Client: The target is a GNAT-family acetyltransferase from Bacillota, and the sequence may be one domain of it. The binder is a nanobody.
Target sequence: MNIQQWNTSLLAHESFVAVEGNKIVGFGDIDKTGYLDRLYVHKDAQGKGIATALCEKLENAVATTEIVTHASITAKPFFEKRGYVMLKEQQVFRKGIALTNYIMEKKK
Starting nanobody: QVQLVESGGGLVQAGGSLRLSCAASGYNFDNSIIGWFRQAPGKEREGVAAMIEVFGLPLYADSVKGRFTISRDKGKNTVYLQMDSLKPEDTATYYCAAREPGDLSPRFAQWGQGTQVTVSS

Co-folded model of the target and the binder:
């Protein structure tokens, strides 16, 4: 597994891809305010520590004292293990459907 | 030999639409990051949209979010940029570019020649 920085200065985010062999197996990005926006792992590559490795790069790519993310119910335990704490449960509406997510924060 | 060729630019009135195409030869988009960039005279080139092909994940600059859509025709090795609700500020030369995994360069390695988009008031 190789974590590569994808230079997204043109899109105003710090972004990283995870590569295994010649395949992209993960992607994540973070903005300069410390908002961890996206974290994707290929379904065939889950359980290999890819999300952890991406988060390490993303968290270290910004100078902020805290990192914030909006975690799904499924992702919440992952972020708790990484030292994030839940600040708030909220509802997000997508195409008229209410989805629960959690505002979570890690202090560096 | 890799070539990326943009087409579909032109002159359009504000509020109008255009669809740009990026056709590839000698290049397979399936395991790549494909980007659309633009440059207006006297300005730096800026990112507009990108696609992370393996996830089907589109990314957009804030200035175009909700108006532009990046997509791919899997059968034609072609990437599209649908541009709706065009504004005079969108006037620029538009370029497509691609970056393969394992490339240690921070820049996109393959670039097209550009297609002009002009949006009149």
């Amino acid at each position: 597994m190789n974590i590569q920085q994808w230079n997204t200065s043109l899109l105003a985010h710090e972004s990283f891809v995870a590569v295994e062999g010649n395949k992209i197996v993960g992607f994540g990005d973070i903005d300069k305010t410390g908002y961890l926006d996206r974290l994707y792992v290929h379904k065939d590559a889950q359980g290999k520590g890819i999300a952890t490795a991406l988060c390490e790069k993303l968290e270290n790519a910004v100078a902020t004292t805290e990192i914030v993310t909006h975690a799904s119910i499924t992702a919440k335990p992952f972020f708790e293990k990484r030292g994030y704490v839940m600040l708030k449960e909220q509802q997000v509406f997508r195409k008229g459907i209410a989805l629960t997510n959690y505002i979570m924060e890690k202090k560096k | 030999q890799v070539q990326l060729v943009e087409s579909g630019g032109g002159l359009v009135q504000a509020g109008g639409s255009l669809r740009l195409s990026c056709a590839a030869s000698g290049y397979n988009f399936d395991n790549s990051i494909i980007g659309w960039f633009r440059q207006a005279p006297g300005k730096e080139r800026e990112g507009v949209a990108a696609m992370i092909e393996v996830f089907g994940l589109p990314l957009y600059a804030d200035s175009v979010k909700g108006r532009f859509t990046i997509s791919r025709d899997k059968g034609k090795n072609t990437v599209y940029l649908q541009m709706d609700s065009l504004k005079p500020e969108d006037t620029a030369t538009y370029y497509c570019a691609a970056r393969e995994p394992g490339d240690l360069s921070p820049r996109f390695a393959q670039w097209g020649q550009g297609t002009q988009v002009t949006v009149s008031s």
What does the binder face?

Consultant: GNAT enzymes move an acetyl group from acetyl-CoA onto a substrate. The site here is mostly greasy. Strands supply the target's Val17, Val19, Lys23 to Phe27 and Arg38 to Val41, and loops add Trp6, Leu10, Leu11, Asn22 and His42. In the starting design, CDR2 lies over the strands, while CDR1 and CDR3 meet at the target's Trp6. Numbering is sequential along each chain, not an antibody scheme. Structures and binding outcomes here all come from a prediction model; no assay has tested them.

Client: The first design carries two CDR2 mutations, Ala50→Ser and Val54→Thr. What do they replace?

Consultant: Binder Ala50 has no steady target contact, while Val54 packs against the target's Ile24. The pair is strongly disfavored by the calculation, and the start remains the running best. The model settles on no pose it trusts, so there are no new contacts to read. A possible reason is that Thr54 puts a polar hydroxyl where Val54 offered only grease to Ile24.

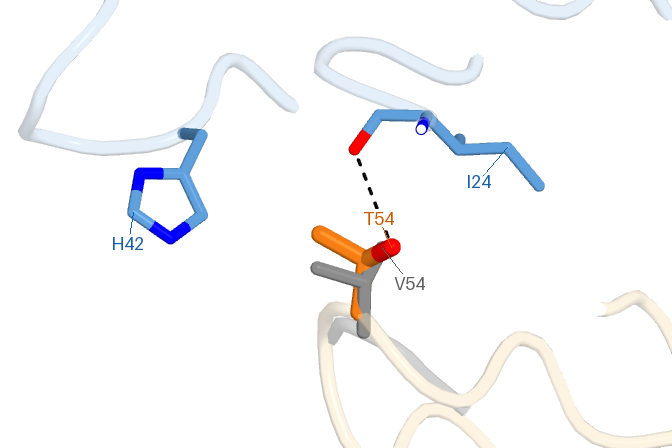
Binder mutation Val54→Thr near the target's Ile24 and His42, with the old side chain in gray, the new one in orange and target residues in blue. Here and below, any dashes link polar atoms that lie close in one sampled model; the discussion ignores those that don't recur across predictions.

Client: Next, Ile52→Pro with Phe55→Leu, also in CDR2?

Consultant: Ile52 packs on the target's Phe27. Phe55 reaches much further, covering Val25, Gly26, Phe27, Tyr40, Val41 and His42. Predicted affinity falls sharply, and the running best is unchanged. Again the modelled pose is unreliable. Leu55 is greasy but smaller and not aromatic, so it probably fills that broad pocket less well, though Pro52 could equally be at fault.

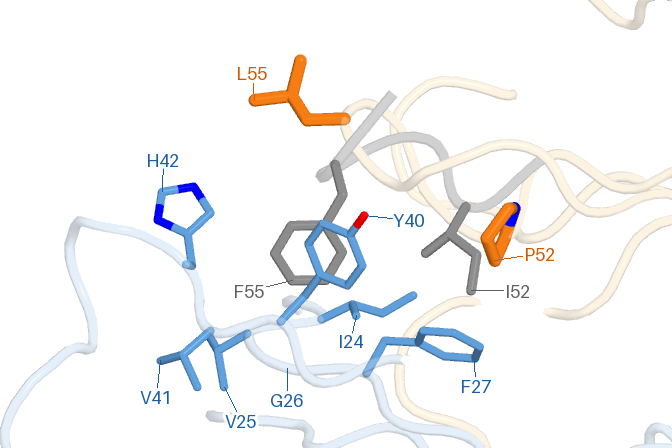
Binder mutations Phe55→Leu and Ile52→Pro, laid onto the earlier design's pose, with the target's Ile24, Val25, Gly26, Phe27, Tyr40, Val41 and His42.

Client: The next design changes four residues: Ile33→Arg in CDR1, and Arg99→Lys, Pro101→Ala and Phe108→Gly in CDR3.

Consultant: Ile33, Arg99 and Phe108 all pack on the target's Trp6, and Pro101 sits against Val19 and Ile24. Together the mutations are predicted to be very harmful, so the running best stands. No dependable pose emerges. Likely the Trp6 contact suffers, since Gly108 has no side chain to offer and Arg33 brings charge to a greasy spot.

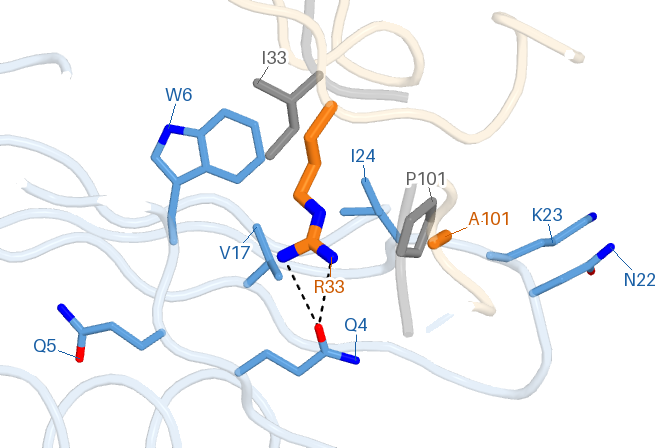
Binder mutations Pro101→Ala and Ile33→Arg near the target's Gln4, Gln5, Trp6, Val17, Asn22, Lys23 and Ile24.

Client: Then Leu59→Tyr in CDR2, with Pro101→Ile and Phe108→Tyr in CDR3?

Consultant: Leu59 packs on the target's Leu11, Phe27 and Arg38; Pro101 and Phe108 hold the contacts just described. This trio is expected to reduce affinity by a wide margin, and the running best does not move. The model cannot place the binder with confidence. The two tyrosines keep bulk but add hydroxyls to mostly greasy surroundings, which may be part of the cost.

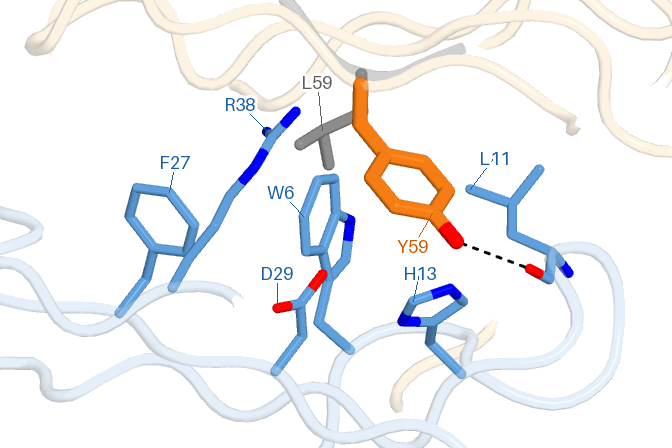
Binder mutation Leu59→Tyr near the target's Trp6, Leu11, His13, Phe27, Asp29 and Arg38.

Client: The following design has Val54→Ile and Leu59→Arg in CDR2, plus Pro106→Leu and Phe108→Met in CDR3.

Consultant: Val54, Leu59 and Phe108 have the roles already given, and Pro106 makes only light contact with the target's Asn7. The calculation disfavors the set heavily, leaving the running best in place. There is no trustworthy pose. Arg59 is a plausible culprit, because it would bring a positive charge near the target's own Arg38, but nothing separates it from the other three.

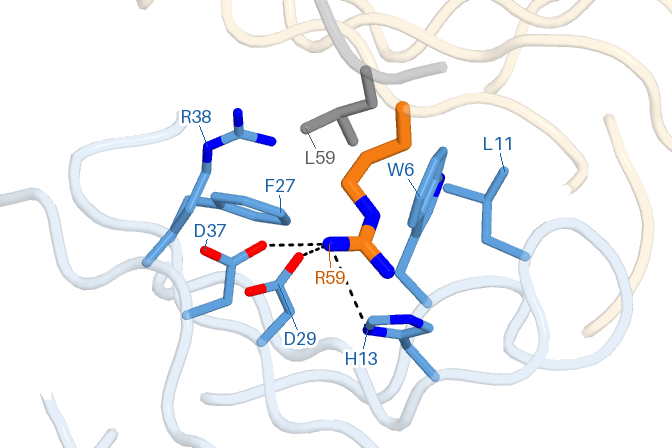
Binder mutation Leu59→Arg near the target's Trp6, Leu11, His13, Phe27, Asp29, Asp37 and Arg38.

Client: Now Ile52→Val in CDR2, with Pro101→Ala, Gly102→Ser and Leu104→Ser in CDR3?

Consultant: Ile52 packs on the target's Phe27 and Pro101 on Val19 and Ile24, while Gly102 and Leu104 have no steady contact. This set is expected to enhance affinity, and it becomes the running best. Val52 keeps Phe27, and Ala101 now packs on Val19, Asn22, Lys23 and Ile24. Ser102 lightly meets Asn22, and Ser104 lightly meets Gln4. Phe55 gives up Val25. Small polar serines plausibly suit those polar neighbors, but the four mutations share the credit.

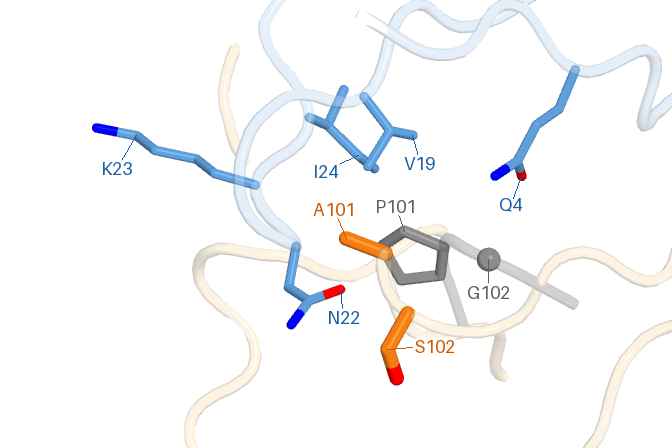
Binder mutations Pro101→Ala and Gly102→Ser near the target's Gln4, Val19, Asn22, Lys23 and Ile24.

Client: On that design, what about Glu53→Ile in CDR2 and Glu100→Leu in CDR3?

Consultant: Neither glutamate has a steady target contact. The pair is favored by the calculation and is carried forward as the running best. Yet Ile53 and Leu100 touch nothing steadily either, and the interface even loses an Asn31 hydrogen bond to the backbone of the target's Ile24 and Ala101's packing on that residue. The contacts do not explain the gain.

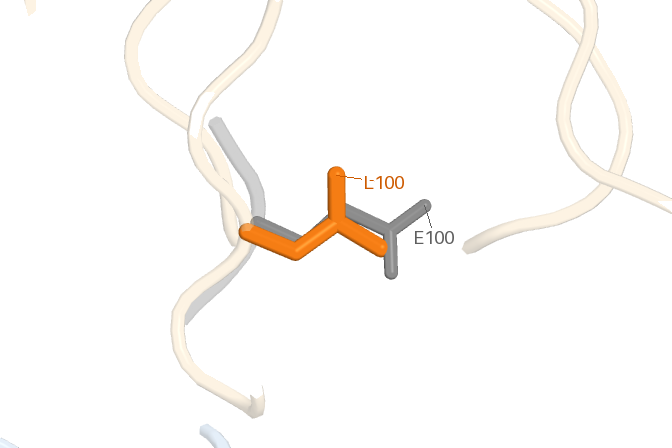
Binder mutation Glu100→Leu, with no target residue close enough to be drawn.

Client: Next come Gly56→Asp in CDR2 and Ser102→Gly in CDR3.

Consultant: Gly56 has no steady contact, and Ser102 lightly touches the target's Asn22. Predicted affinity falls, so the running best keeps Gly56 and Ser102. Neither new residue makes a steady contact. The Asn31 side chain also shifts its hydrogen bond from the backbone of Asn22 to that of Ile24. Losing the serine's small polar contact may matter, but Asp56 is not ruled out.

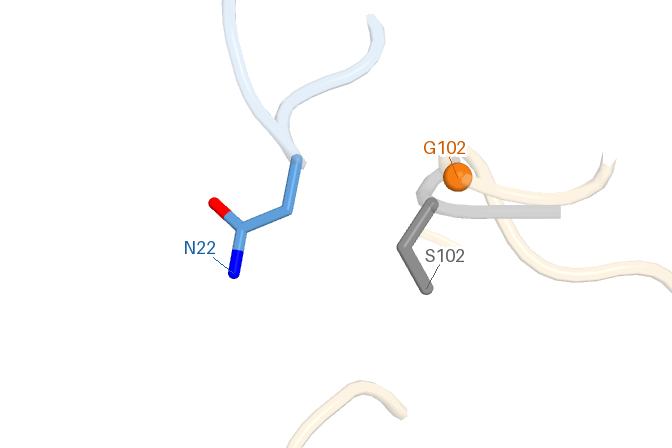
Binder mutation Ser102→Gly near the target's Asn22.

Client: Then Ala50→Leu and Leu57→Glu in CDR2, with Ser102→Gly and Pro106→Glu in CDR3?

Consultant: Ala50 lightly touches the target's Leu10. Leu57 packs on Phe27, Arg38 and Tyr40, Ser102 brushes Asn22, and Pro106 lies lightly against Gln5, Trp6 and Asn7. The combination is predicted to be very harmful, and the running best holds. On paper the contacts look richer. Leu50 packs on Trp6 and Leu10; Glu57 forms a salt bridge with Arg38 and a hydrogen bond to Tyr40; Glu106 packs on Gln5 and pairs backbone to backbone with Asn7. Perhaps placing a charge beside greasy Phe27 costs more than the salt bridge returns.

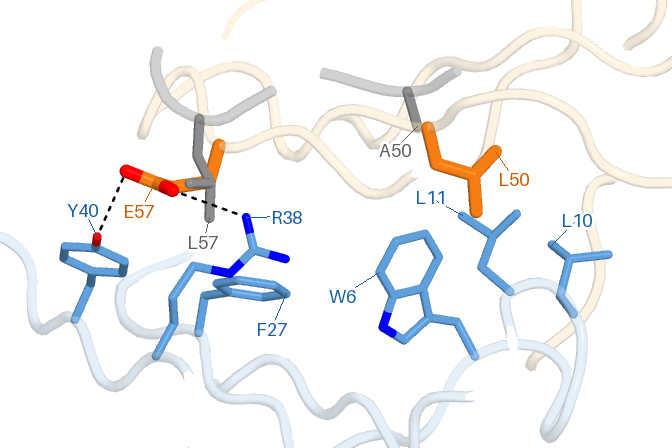
Binder mutations Leu57→Glu and Ala50→Leu near the target's Trp6, Leu10, Leu11, Phe27, Arg38 and Tyr40.

Client: Three neighbors in CDR2 change next: Phe55→Tyr, Leu57→Val and Pro58→Ala.

Consultant: Phe55 packs on the target's Gly26, Phe27, Tyr40, Val41 and His42. Leu57 covers Phe27, Arg38 and Tyr40, and Pro58 grazes Arg38. A large drop in affinity is predicted, with no change to the running best. Tyr55 gains side-chain hydrogen bonds to the backbone of Val25, Gly26 and His42 but loses Val41. Val57 keeps all three partners, and the backbone of Ala58 bonds to Arg38. The extra polar group of Tyr55 may be costly to bury, even with partners.

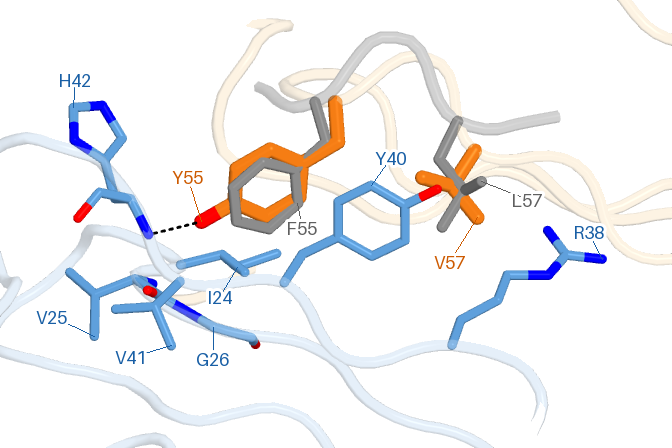
Binder mutations Phe55→Tyr and Leu57→Val near the target's Ile24, Val25, Gly26, Arg38, Tyr40, Val41 and His42.

Client: What of Ile33→Asp in CDR1 with Ala50→Pro and Leu59→His in CDR2?

Consultant: Ile33 packs on the target's Trp6, Ala50 lightly touches Leu10, and Leu59 packs on Leu11, Phe27 and Arg38. The trio is expected to hurt badly; the running best stays. The prediction offers no firm pose. Asp33 would set a negative charge against greasy Trp6, a likely though unisolated problem.

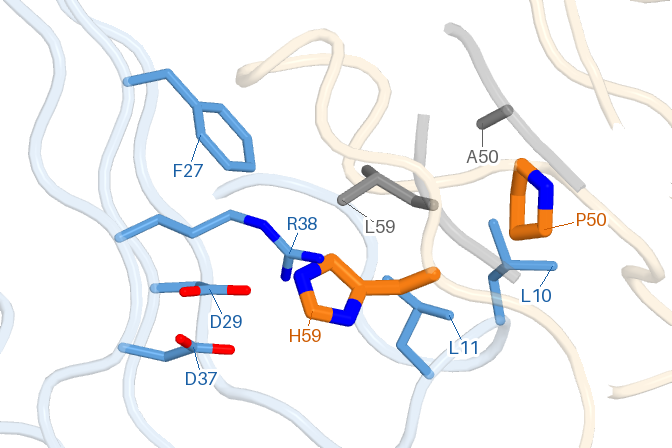
Binder mutations Leu59→His and Ala50→Pro, laid onto the earlier design's pose, with the target's Leu10, Leu11, Phe27, Asp29, Asp37 and Arg38.

Client: Three CDR3 mutations follow: Arg99→Ala, Asp103→Glu and Pro106→Leu.

Consultant: Arg99 hydrogen-bonds to the target's Gln4 and packs on Trp6. Asp103 lightly touches Gln4, and Pro106 lightly touches Gln5, Trp6 and Asn7. Predicted affinity rises, and this design becomes the running best. Ala99 and Glu103 have no steady contact, but Leu106 now packs on Trp6 and Val17, and its backbone hydrogen-bonds to Gln4 and Trp6. Greasy Leu106 may more than repay the loss of Arg99.

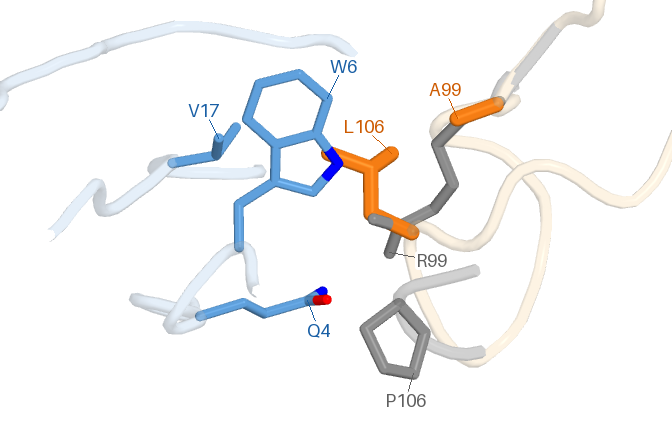
Binder mutations Pro106→Leu and Arg99→Ala, with the old binder laid onto the new pose, near the target's Gln4, Trp6 and Val17.

Client: Back in CDR2, consider Val52→Leu, Phe55→Asp, Leu57→Asp and Pro58→Tyr.

Consultant: Val52 packs on the target's Phe27, Phe55 again spans Val25 to Phe27 and Tyr40 to His42, Leu57 holds Phe27, Arg38 and Tyr40, and Pro58 grazes Arg38. The set is strongly disfavored, and the running best is kept. No reliable pose survives. Two negative charges replacing greasy side chains over a greasy patch are a reasonable suspect.

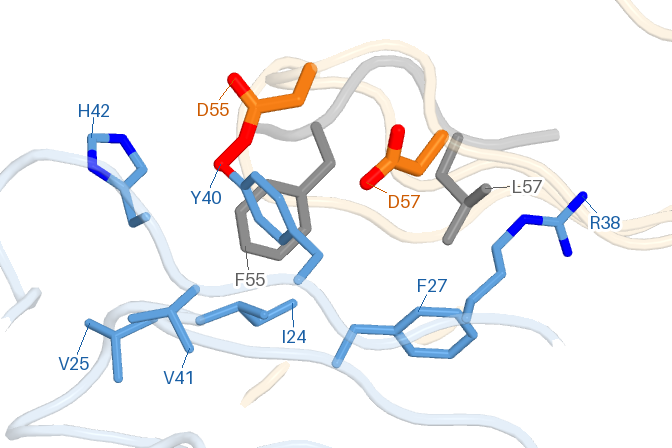
Binder mutations Phe55→Asp and Leu57→Asp near the target's Ile24, Val25, Phe27, Arg38, Tyr40, Val41 and His42.

Client: A smaller change: Pro58→Leu in CDR2 and Ser102→Asp in CDR3?

Consultant: Pro58 grazes the target's Arg38, and Ser102 now packs on Asn22. The pair is predicted to be harmful, though less drastically than many, and is not carried forward. Leu58 still only grazes Arg38, and Asp102 makes just light contact with Gly21 and Asn22. Ile33 also loses Ile24, and Phe55 loses Val25. This looser fit is consistent with the drop, but does not say which mutation causes it.

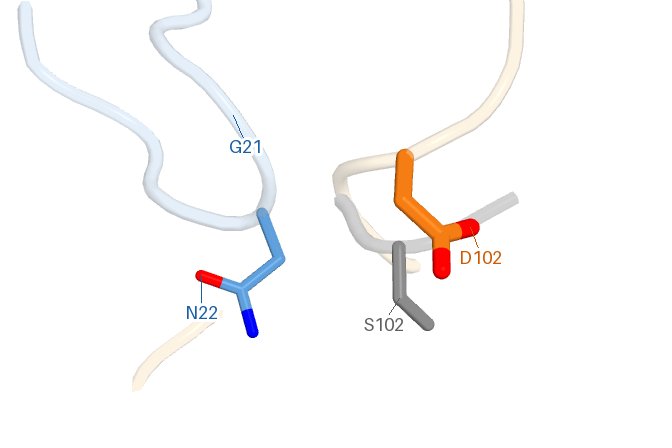
Binder mutation Ser102→Asp near the target's Gly21 and Asn22.

Client: Next, four mild-looking mutations: Ile33→Val, Phe55→Tyr, Ser104→Asn and Leu106→Ile.

Consultant: Ile33 packs on the target's Trp6 and Ile24, Phe55 spans its six residues, Ser104 lightly touches Gln4, and Leu106 packs on Trp6 and Val17 with backbone hydrogen bonds to Gln4 and Trp6. Predicted affinity falls a long way, and the running best remains. Val33 loses Ile24. Tyr55 regains the three hydrogen bonds seen before but packs only on Gly26 and Phe27. Asn104 still grazes Gln4, while Ile106 loses Trp6 altogether. Less greasy contact is the likely common thread.

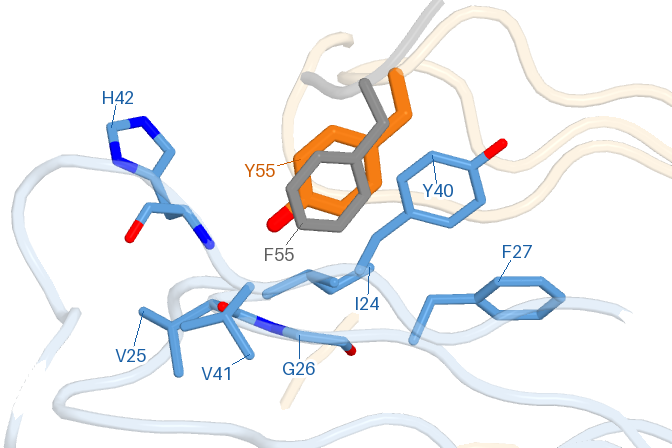
Binder mutation Phe55→Tyr near the target's Ile24, Val25, Gly26, Phe27, Tyr40, Val41 and His42.

Client: Then Val52→Leu, Leu57→Asn and Pro58→His in CDR2, with Ser102→Pro in CDR3?

Consultant: These four hold Phe27; Phe27, Arg38 and Tyr40; a light touch on Arg38; and Asn22 of the target, respectively. The design is expected to reduce affinity greatly, so nothing is carried forward. The modelled pose is not credible enough to read. Polar Asn57 probably suits Phe27 and Tyr40 less well than Leu57.

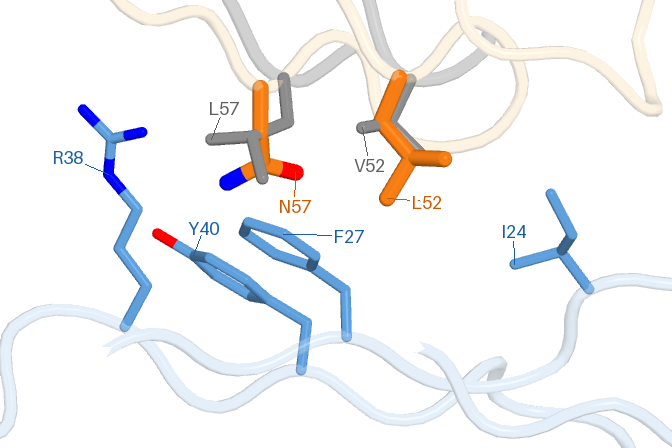
Binder mutations Leu57→Asn and Val52→Leu near the target's Ile24, Phe27, Arg38 and Tyr40.

Client: How about Phe55→Leu with Ser102→Pro and Leu106→Pro?

Consultant: Phe55 spans its six target residues, Ser102 packs on Asn22, and Leu106 holds Trp6, Val17 and the backbone bonds to Gln4 and Trp6. The calculation rates the trio far below the running best, which stays. This time the contacts can be read: Leu55 keeps only Gly26 and His42, Pro102 keeps Asn22, and Pro106 keeps Trp6 but loses Val17 and both backbone bonds. Val52 also loses Phe27. Leu55's smaller, non-aromatic side chain plausibly explains part of the loss.

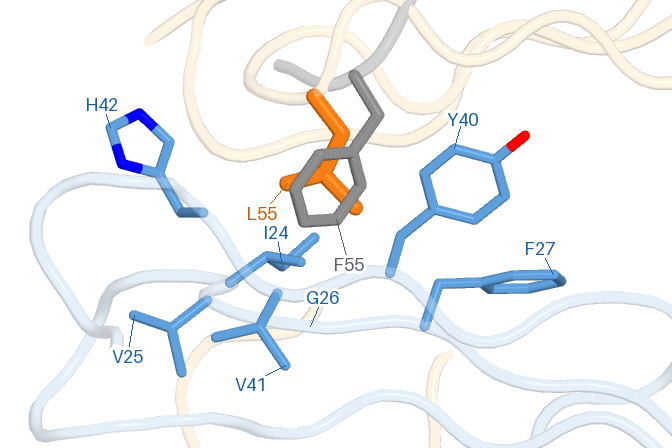
Binder mutation Phe55→Leu near the target's Ile24, Val25, Gly26, Phe27, Tyr40, Val41 and His42.

Client: And Phe55→His, Leu59→Tyr, Ser102→Lys and Phe108→Lys?

Consultant: Phe55 and Ser102 are as before, Leu59 packs on the target's Trp6, Leu11 and Phe27, and Phe108 packs on Trp6. The four are predicted to be very harmful, and the running best is unchanged. His55 keeps only Phe27 and Tyr40. Tyr59 gains a hydrogen bond to Asp29 but loses Phe27, Lys102 touches Gly21 and Asn22 lightly, and Lys108 has no steady contact. Leu106 also comes away from Trp6 and Val17. A charged Lys108 is probably a poor partner for Trp6.

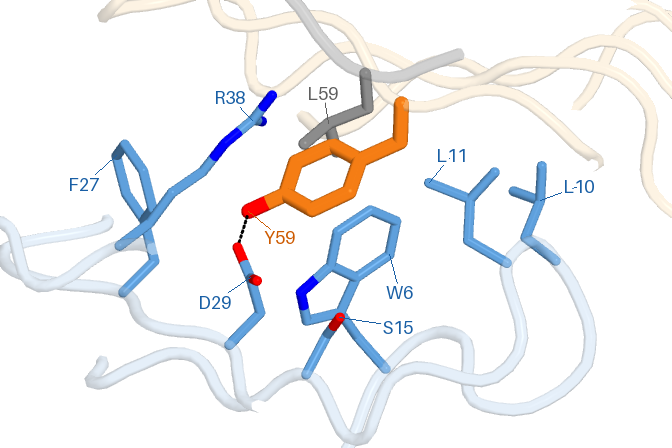
Binder mutation Leu59→Tyr near the target's Trp6, Leu10, Leu11, Ser15, Phe27, Asp29 and Arg38.

Client: Which design finishes best?

Consultant: The one that gained Ala99, Glu103 and Leu106, on top of the two earlier improvements. Its predicted affinity is far above the start's, and its modelled interface is confident.
Final nanobody: QVQLVESGGGLVQAGGSLRLSCAASGYNFDNSIIGWFRQAPGKEREGVAAMVIVFGLPLYADSVKGRFTISRDKGKNTVYLQMDSLKPEDTATYYCAAALASESSLRFAQWGQGTQVTVSS

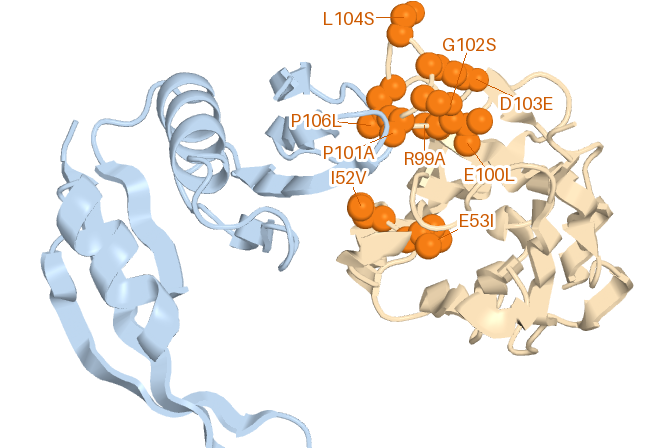
The whole final complex, with the target in pale blue, the binder in pale orange and side chains that differ from the start as orange spheres.

Client: So what does this target want from a binder?

Consultant: The predictions favor a greasy, closely fitted surface. Phe55 is the broadest contact, and Leu, Tyr, His and Asp there all came in designs that fell far behind, even when Tyr added hydrogen bonds. Leu57 and Leu59 cover Phe27 and its neighbors, and no polar or charged replacement at either appears in a favored design. Ile33, Phe108 and Leu106 gather around the target's Trp6, where greasy side chains are favored; Val54 does similar work on Ile24.

Smaller residues suit some places. Val52 and Ala101 belong to an improved design, as does Ser102 beside Asn22, and every later change at 102 came with a loss. The improvement without new contacts, Ile53 with Leu100, shows that contacts are not the whole story.

What the predictions advise against is charge or extra polarity in the greasy core, and trust in a new hydrogen bond or salt bridge as proof of a gain. Every design combined mutations, so these are leanings about positions, not verdicts on single residues.